Biochemist: The target is sporulation protein YabP from Eubacteriales: MDVKKDVVLSSNKPSNLTIENRANLSVTGVVEVIRFNEDEINLNTTMGKLTIKGKDLKMNKLDVENGDVIISGTIDSCIYSSSKREKESIIERLFR

The starting minibinder is: SPLFKRRVWRLRILFVLDPDAPVSDELMRELEEIILEFFRIFRMFAADPGIDVEKVRREMDKLKERARKLTEKNPGLSIKISFSVREVN

In silico complex, binder last:
Amino acid sequence: MDVKKDVVLSSNKPSNLTIENRANLSVTGVVEVIRFNEDEINLNTTMGKLTIKGKDLKMNKLDVENGDVIISGTIDSCIYSSSKREKESIIERLFR
Amino acid sequence: SPLFKRRVWRLRILFVLDPDAPVSDELMRELEEIILEFFRIFRMFAADPGIDVEKVRREMDKLKERARKLTEKNPGLSIKISFSVREVN
């Protein structure tokens, strides 16, 4: 019953980031939303944790089934966390 | 695997906010709470594959009601939340 295994269940969904005019940001491959407010949005993506900082940020679209997020506001930075270590998201721990 | 119920769960949230819609601090806070609660329910399912369907449904129904009330107050906002489960042989 207890099967704890270091199984890396990678999503093969690509994760792309598109920024237009530093005002509209589209992210694909989103696994979950960790936090969002007007200054900072944290997302887990298939390519790692993405931290978006800015001003007057709002999430205009969230589609969890397809993994799409659209953000508007003034975009100051978009930073992926360091490493491609798996296990950043509990959702990705679903076993087969 | 024959020891576990074979279920396929589908939990979805889709929202769209009109770019021109006014966005108050209250709206942002309520949206954040709905989104984070959705993922809490998602994690609850991921942590317990044998979880009671009725328990998940009650949590999703509460979330749908919160979303419905929010969209009534904010005409530029659309939120769709759906939950379904199917047993598979």

Structural biologist: All structures and binding effects here are computed predictions, not measurements.

Biochemist: Estimate whether the binder mutation D25A improves, impairs, or maintains binding.

Structural biologist: It likely maintains binding. D25, in the binder's first helix, sits near the like-charged target E38, while alanine makes no lasting contact. Removing the charge brings no clear gain, which suggests that any repulsion is weak. The starting sequence remains the best design so far.

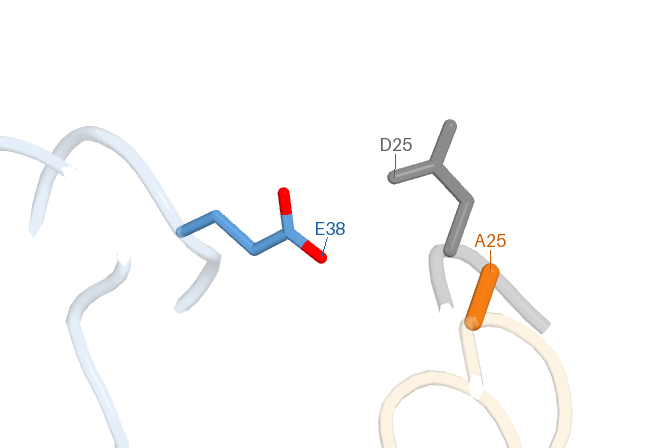
D25A beside target E38, with the old side chain in gray, the new one in orange and the target in blue. Throughout, dashed lines are the polar contacts of just the one model drawn; some don't hold up in repeat predictions, and the text doesn't count them.

Biochemist: Is F42R expected to enhance or reduce affinity?

Structural biologist: It is expected to enhance it greatly. In the first helix, F42 rests against target I91, whereas arginine hydrogen-bonds to the backbone of target V31. Its long side chain ends in hydrogen-bond donors suited to a backbone carbonyl, and this probably anchors the helix better than the nonpolar contact does. F42R is carried forward.

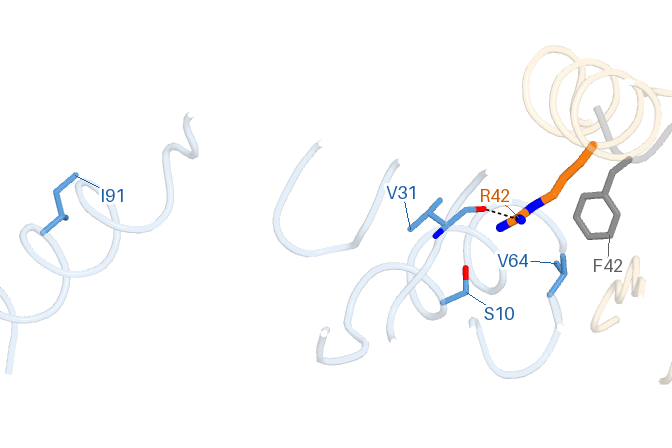
F42R with target S10, V31, V64 and I91.

Biochemist: Is K5R likely to harm binding?

Structural biologist: No, it is likely neutral. This binder loop position has no persistent target contact with either residue, and the positive charge is conserved. Lysine stays.

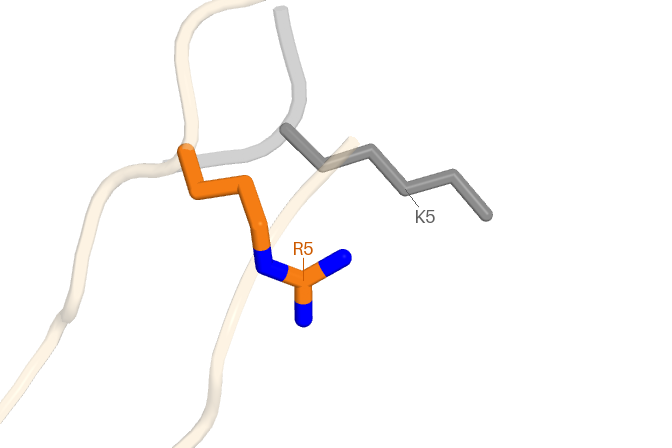
K5R, with the old binder laid onto the new pose and no target residue close enough to draw.

Biochemist: Does L11H improve, impair, or maintain predicted binding?

Structural biologist: It likely impairs it. L11, in the binder's first strand, only grazes target V64, and histidine only grazes target D6. Elsewhere, binder R10 loses its salt bridge to target E65, and the backbone of binder L17 loses a hydrogen bond to target N60. A polar ring in place of leucine may disturb how the whole strand sits. L11 stays.

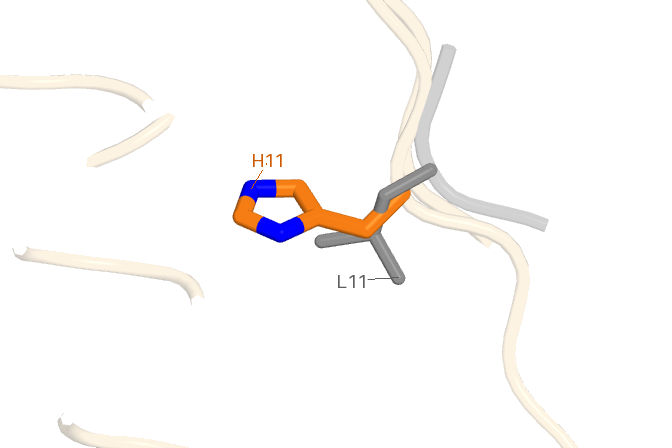
L11H, with no target residue close enough to draw.

Biochemist: Would you expect I35A to raise or lower affinity?

Structural biologist: Neither is expected. I35, in the first helix, nestles against target V33, F36 and L62, while alanine just reaches the latter two. Meanwhile, binder F15 trades contact with target K61 for target F36, and the backbone of binder P19 gains a hydrogen bond to target K58. These adjustments may offset the lost hydrophobic surface. I35 is retained.

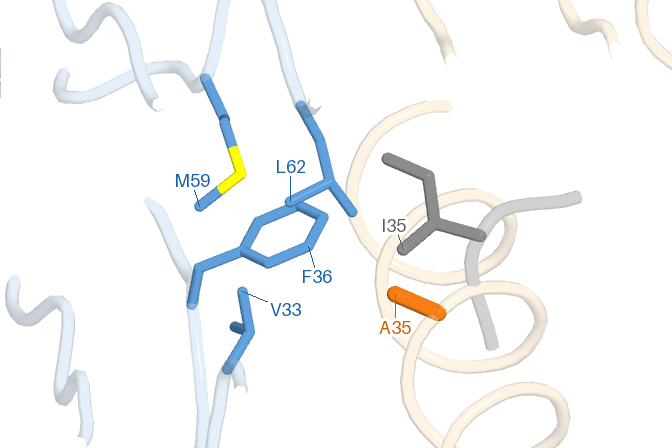
I35A with target V33, F36, M59 and L62.

Biochemist: Is R7Y likely to be harmful?

Structural biologist: No, likely neutral. Neither arginine nor tyrosine holds a steady contact from this spot early in the first strand, which may be why exchanging a charge for an aromatic ring matters little. R7 stays.

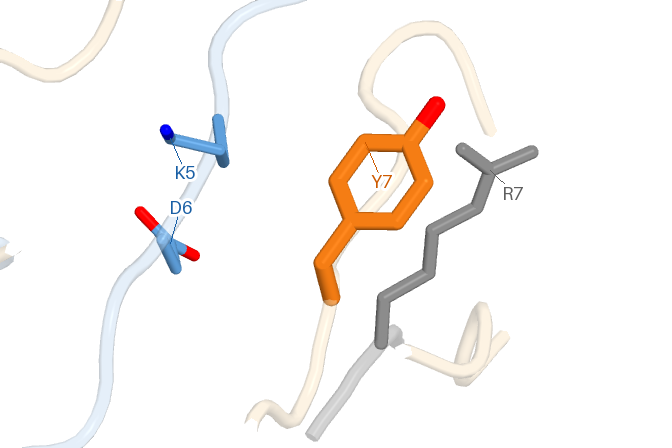
R7Y with target K5 and D6, the old binder superimposed on the new pose.

Biochemist: What is your estimate for L17F: better, worse, or unchanged binding?

Structural biologist: Likely worse. L17, in the first strand, lies against target N60 and hydrogen-bonds to it through its own backbone. Phenylalanine keeps the packing and the backbone pairing but loses another hydrogen bond to N60. It also contacts target K58, as does the backbone of binder P19. The larger, rigid ring may fit less comfortably despite the added contacts, so leucine stays.

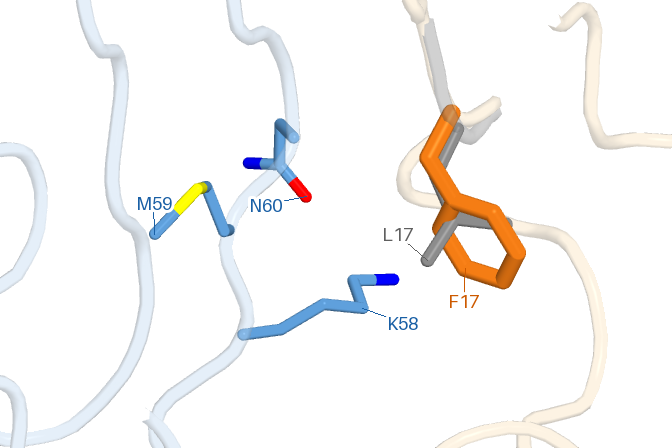
L17F with target K58, M59 and N60.

Biochemist: Is R42V expected to be affinity-enhancing or affinity-reducing?

Structural biologist: Expected to be strongly reducing. Valine's side chain cannot hydrogen-bond to target V31 and leans on target I91 instead. The pose shifts, binder F45 and A46 meet target L94 and I90 respectively, and binder L17 loses a hydrogen bond to target N60. The new hydrophobic contacts seem a poor substitute for the polar ones. R42 stays.

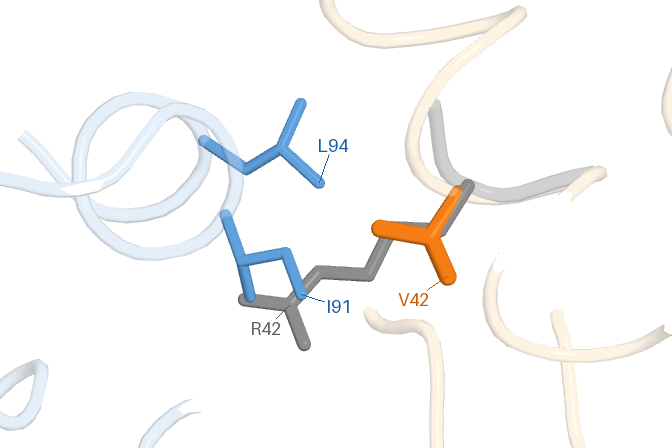
R42V with target I91 and L94, the old binder laid onto the new pose.

Biochemist: Is R42M likely to hurt binding?

Structural biologist: Yes, likely a great deal. Methionine settles against target I90 and I91, and binder F45 reaches target L94, but the hydrogen bond to target V31 is gone. Methionine is long and flexible too, so arginine's advantage probably lies in its charged, hydrogen-bonding tip. The mutation is not kept.

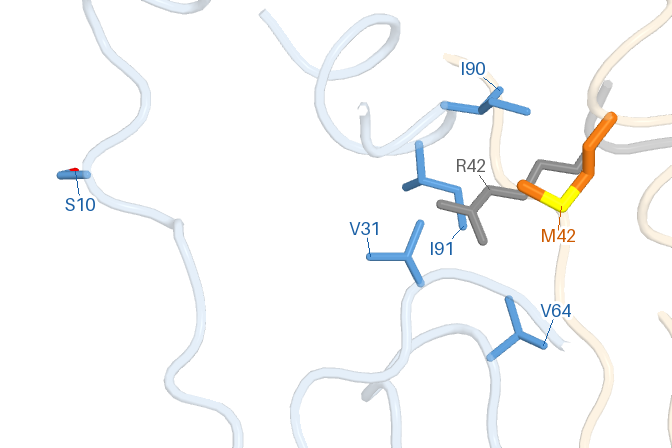
R42M with target S10, V31, V64, I90 and I91.

Biochemist: Estimate the effect of R6K on binding.

Structural biologist: It likely maintains it. R6, in the first strand, has no stable partner on the target, and lysine merely brushes target K4. The charge is the same, and the best design so far keeps R6.

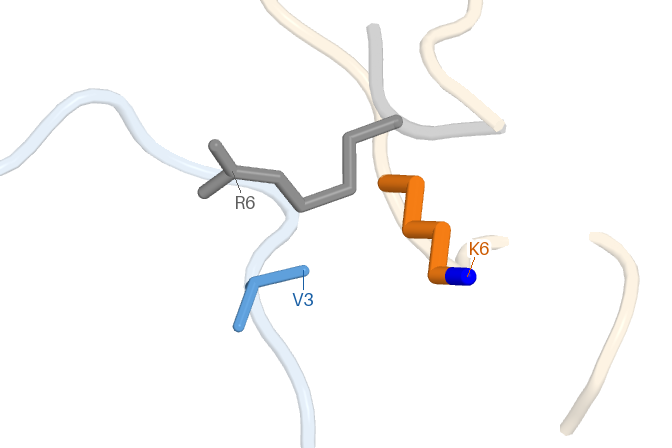
R6K with target V3, the old binder overlaid on the new pose.

Biochemist: Is V8K expected to strengthen or weaken binding?

Structural biologist: It is expected to do neither. At this step, neither valine nor lysine engages the target consistently from this first-strand position. The backbone of binder P19 gains a hydrogen bond to target K58, with no evident benefit. The binder keeps valine.

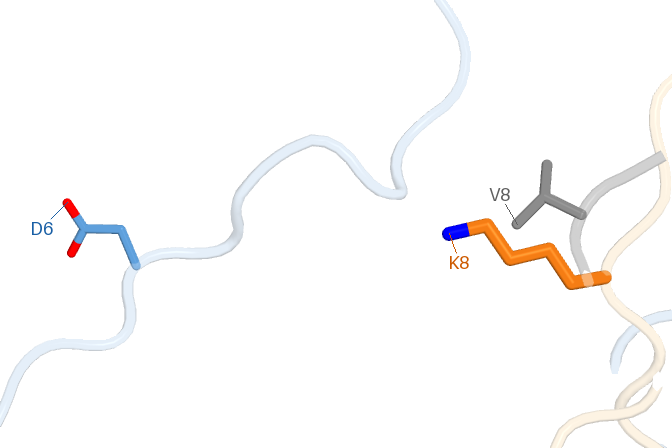
Binder V8K with target D6.

Biochemist: Is I13L likely to be harmful to binding?

Structural biologist: No, likely beneficial. Both residues sit in the first strand, press against target L62 and V64, and pair with the V64 backbone. The differences appear elsewhere: binder R7 meets target V3, binder W9 meets target K5, and the backbone of binder F45 hydrogen-bonds to that same lysine. Moving the side chain's branch point may let the strand settle better, though the local contacts alone do not explain the gain. I13L joins F42R in the best design so far.

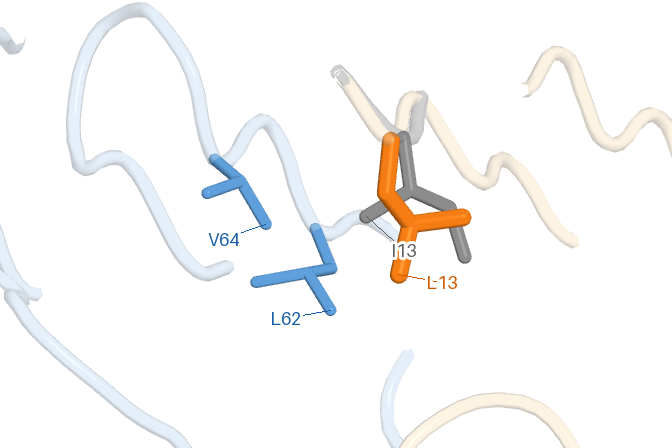
I13L with target L62 and V64.

Biochemist: With L13 in place, would you estimate that R42F improves, impairs, or maintains binding?

Structural biologist: It likely impairs it severely. The restored phenylalanine lies against target I90 and I91, and binder F45 contacts target L94, but the bond to target V31 disappears. As with valine and methionine, nonpolar packing apparently cannot replace it. R42 stays.

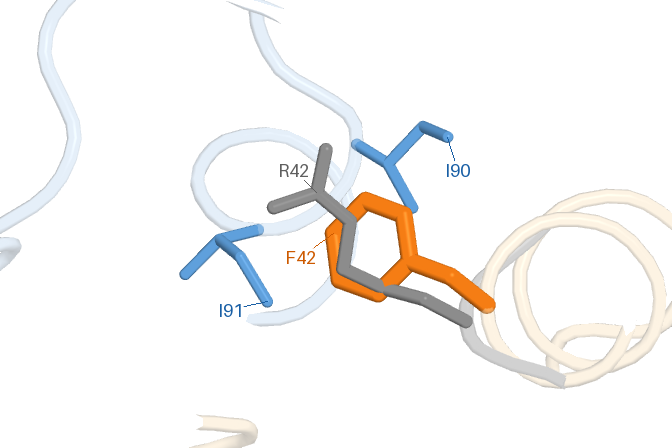
R42F with target I90 and I91, the old binder laid onto the new pose.

Biochemist: Is L36I expected to enhance or reduce affinity?

Structural biologist: Neither, by prediction. Both isomers contact target I34 from the first helix, so either shape seems adequate. Binder E32 gains a hydrogen bond to the backbone of target F36, while binder R7 loses touch with target V3. L36 is retained.

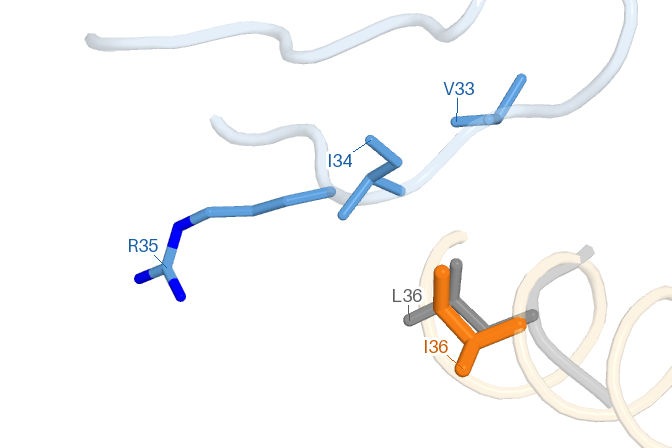
L36I with target V33, I34 and R35.

Biochemist: Is V8I likely to harm binding?

Structural biologist: No, likely neutral. Binder V8 now skims target K4, D6 and V8, and isoleucine skims target V3 and D6. Binder R7 again loses its contact with target V3. Such glancing contacts probably give an extra methyl group little to do, and valine stays.

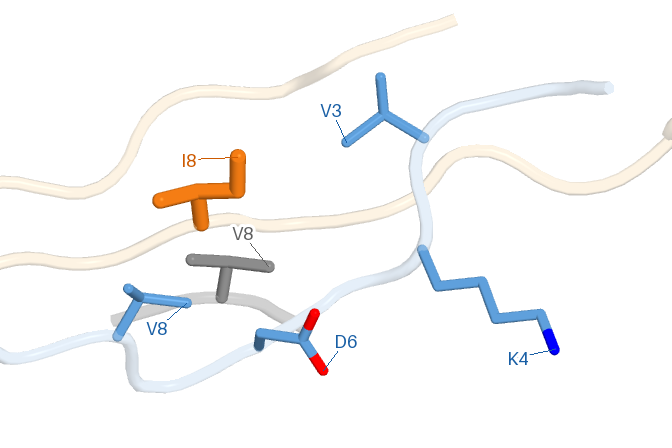
Binder V8I with target V3, K4, D6 and V8.

Biochemist: Estimate whether L31M improves, impairs, or maintains binding.

Structural biologist: It likely improves it. The direct contact does not explain why, since L31 in the first helix rests on target F36 and methionine hardly reaches it. However, binder E32 gains a hydrogen bond to the F36 backbone, and binder L36 now meets target V33. Binder R7 and F45 let go of target V3 and K5 respectively.

Flexible methionine may let the helix seat better, although the same E32 bond brings no gain with L36I. L31M is carried forward.

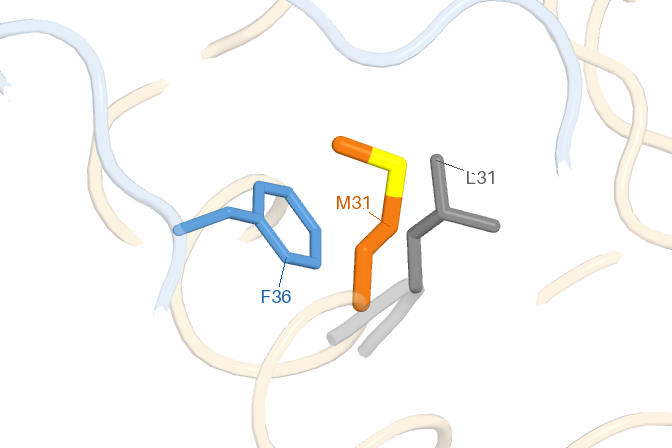
L31M with target F36.

Biochemist: Should we expect R10M to raise or lower affinity?

Structural biologist: Expect neither. In the best design so far, R10 in the first strand forms a salt bridge with target D6, and methionine has no lasting contact. That bridge seems to add little, perhaps because water competes for both charges. R10 stays.

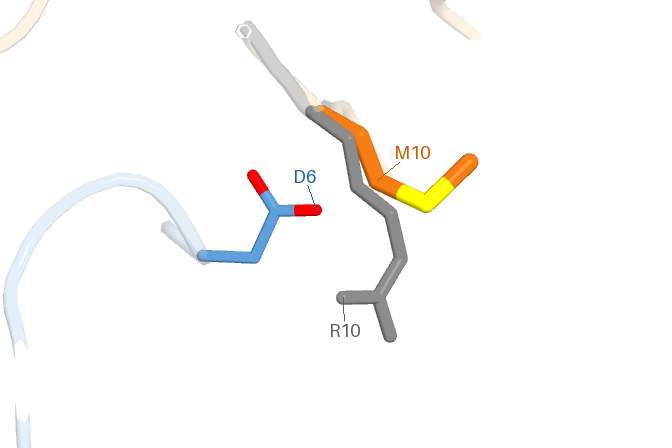
R10M with target D6.

Biochemist: Is R10N likely to be harmful?

Structural biologist: No, likely neutral. The short, polar asparagine also gives up the bridge to target D6 without finding a steady replacement, which supports the idea that the bridge is dispensable. The mutation is not kept.

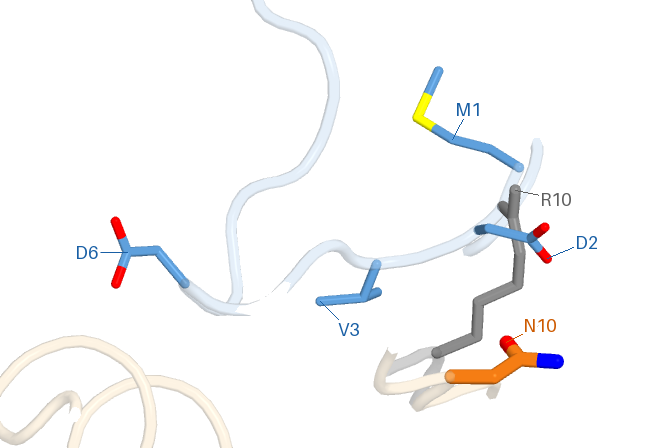
R10N with target M1, D2, V3 and D6.

Biochemist: Which design ranks best overall?

Structural biologist: The one carrying I13L, L31M and F42R. It is predicted to bind far better than the start, with a confidently modeled interface: SPLFKRRVWRLRLLFVLDPDAPVSDELMREMEEIILEFFRIRRMFAADPGIDVEKVRREMDKLKERARKLTEKNPGLSIKISFSVREVN

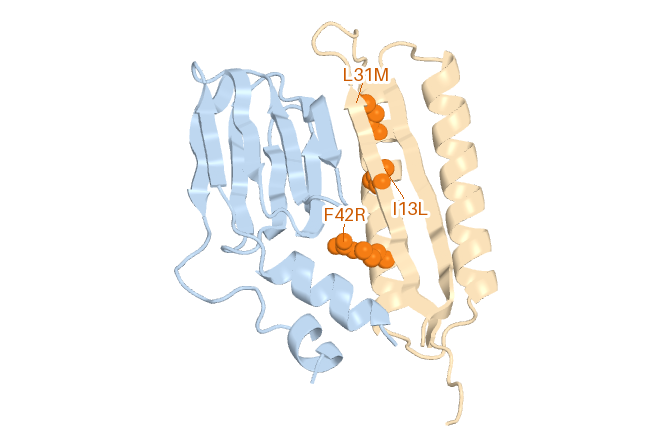
The final complex, with the target pale blue, the binder pale orange and the side chains from I13L, L31M and F42R as orange spheres.

Biochemist: What does this target want from a binder?

Structural biologist: The predictions favor a strand and a helix working together. The binder strand pairs its backbone at L13, F15 and L17 with target V64, L62 and N60. Leucine is preferred over isoleucine at 13.

The binder helix lays the hydrophobic M28, I35, L36, F38 and F39 across a surface that includes target V33, I34, F36, L62 and V64, and methionine is favored over leucine at 31. Polar contacts flank this patch: binder E32 bonds to the backbone of target F36, and binder R43 pairs with target E32. The strongest preference is for arginine at 42, reaching the backbone of target V31.

The substitutions at binder positions 5 to 8, 10, 25, 35 and 36 change predicted binding little, so not every modeled contact is essential. The predictions argue against histidine at 11, phenylalanine at 17 and, above all, a hydrophobic replacement for arginine at 42.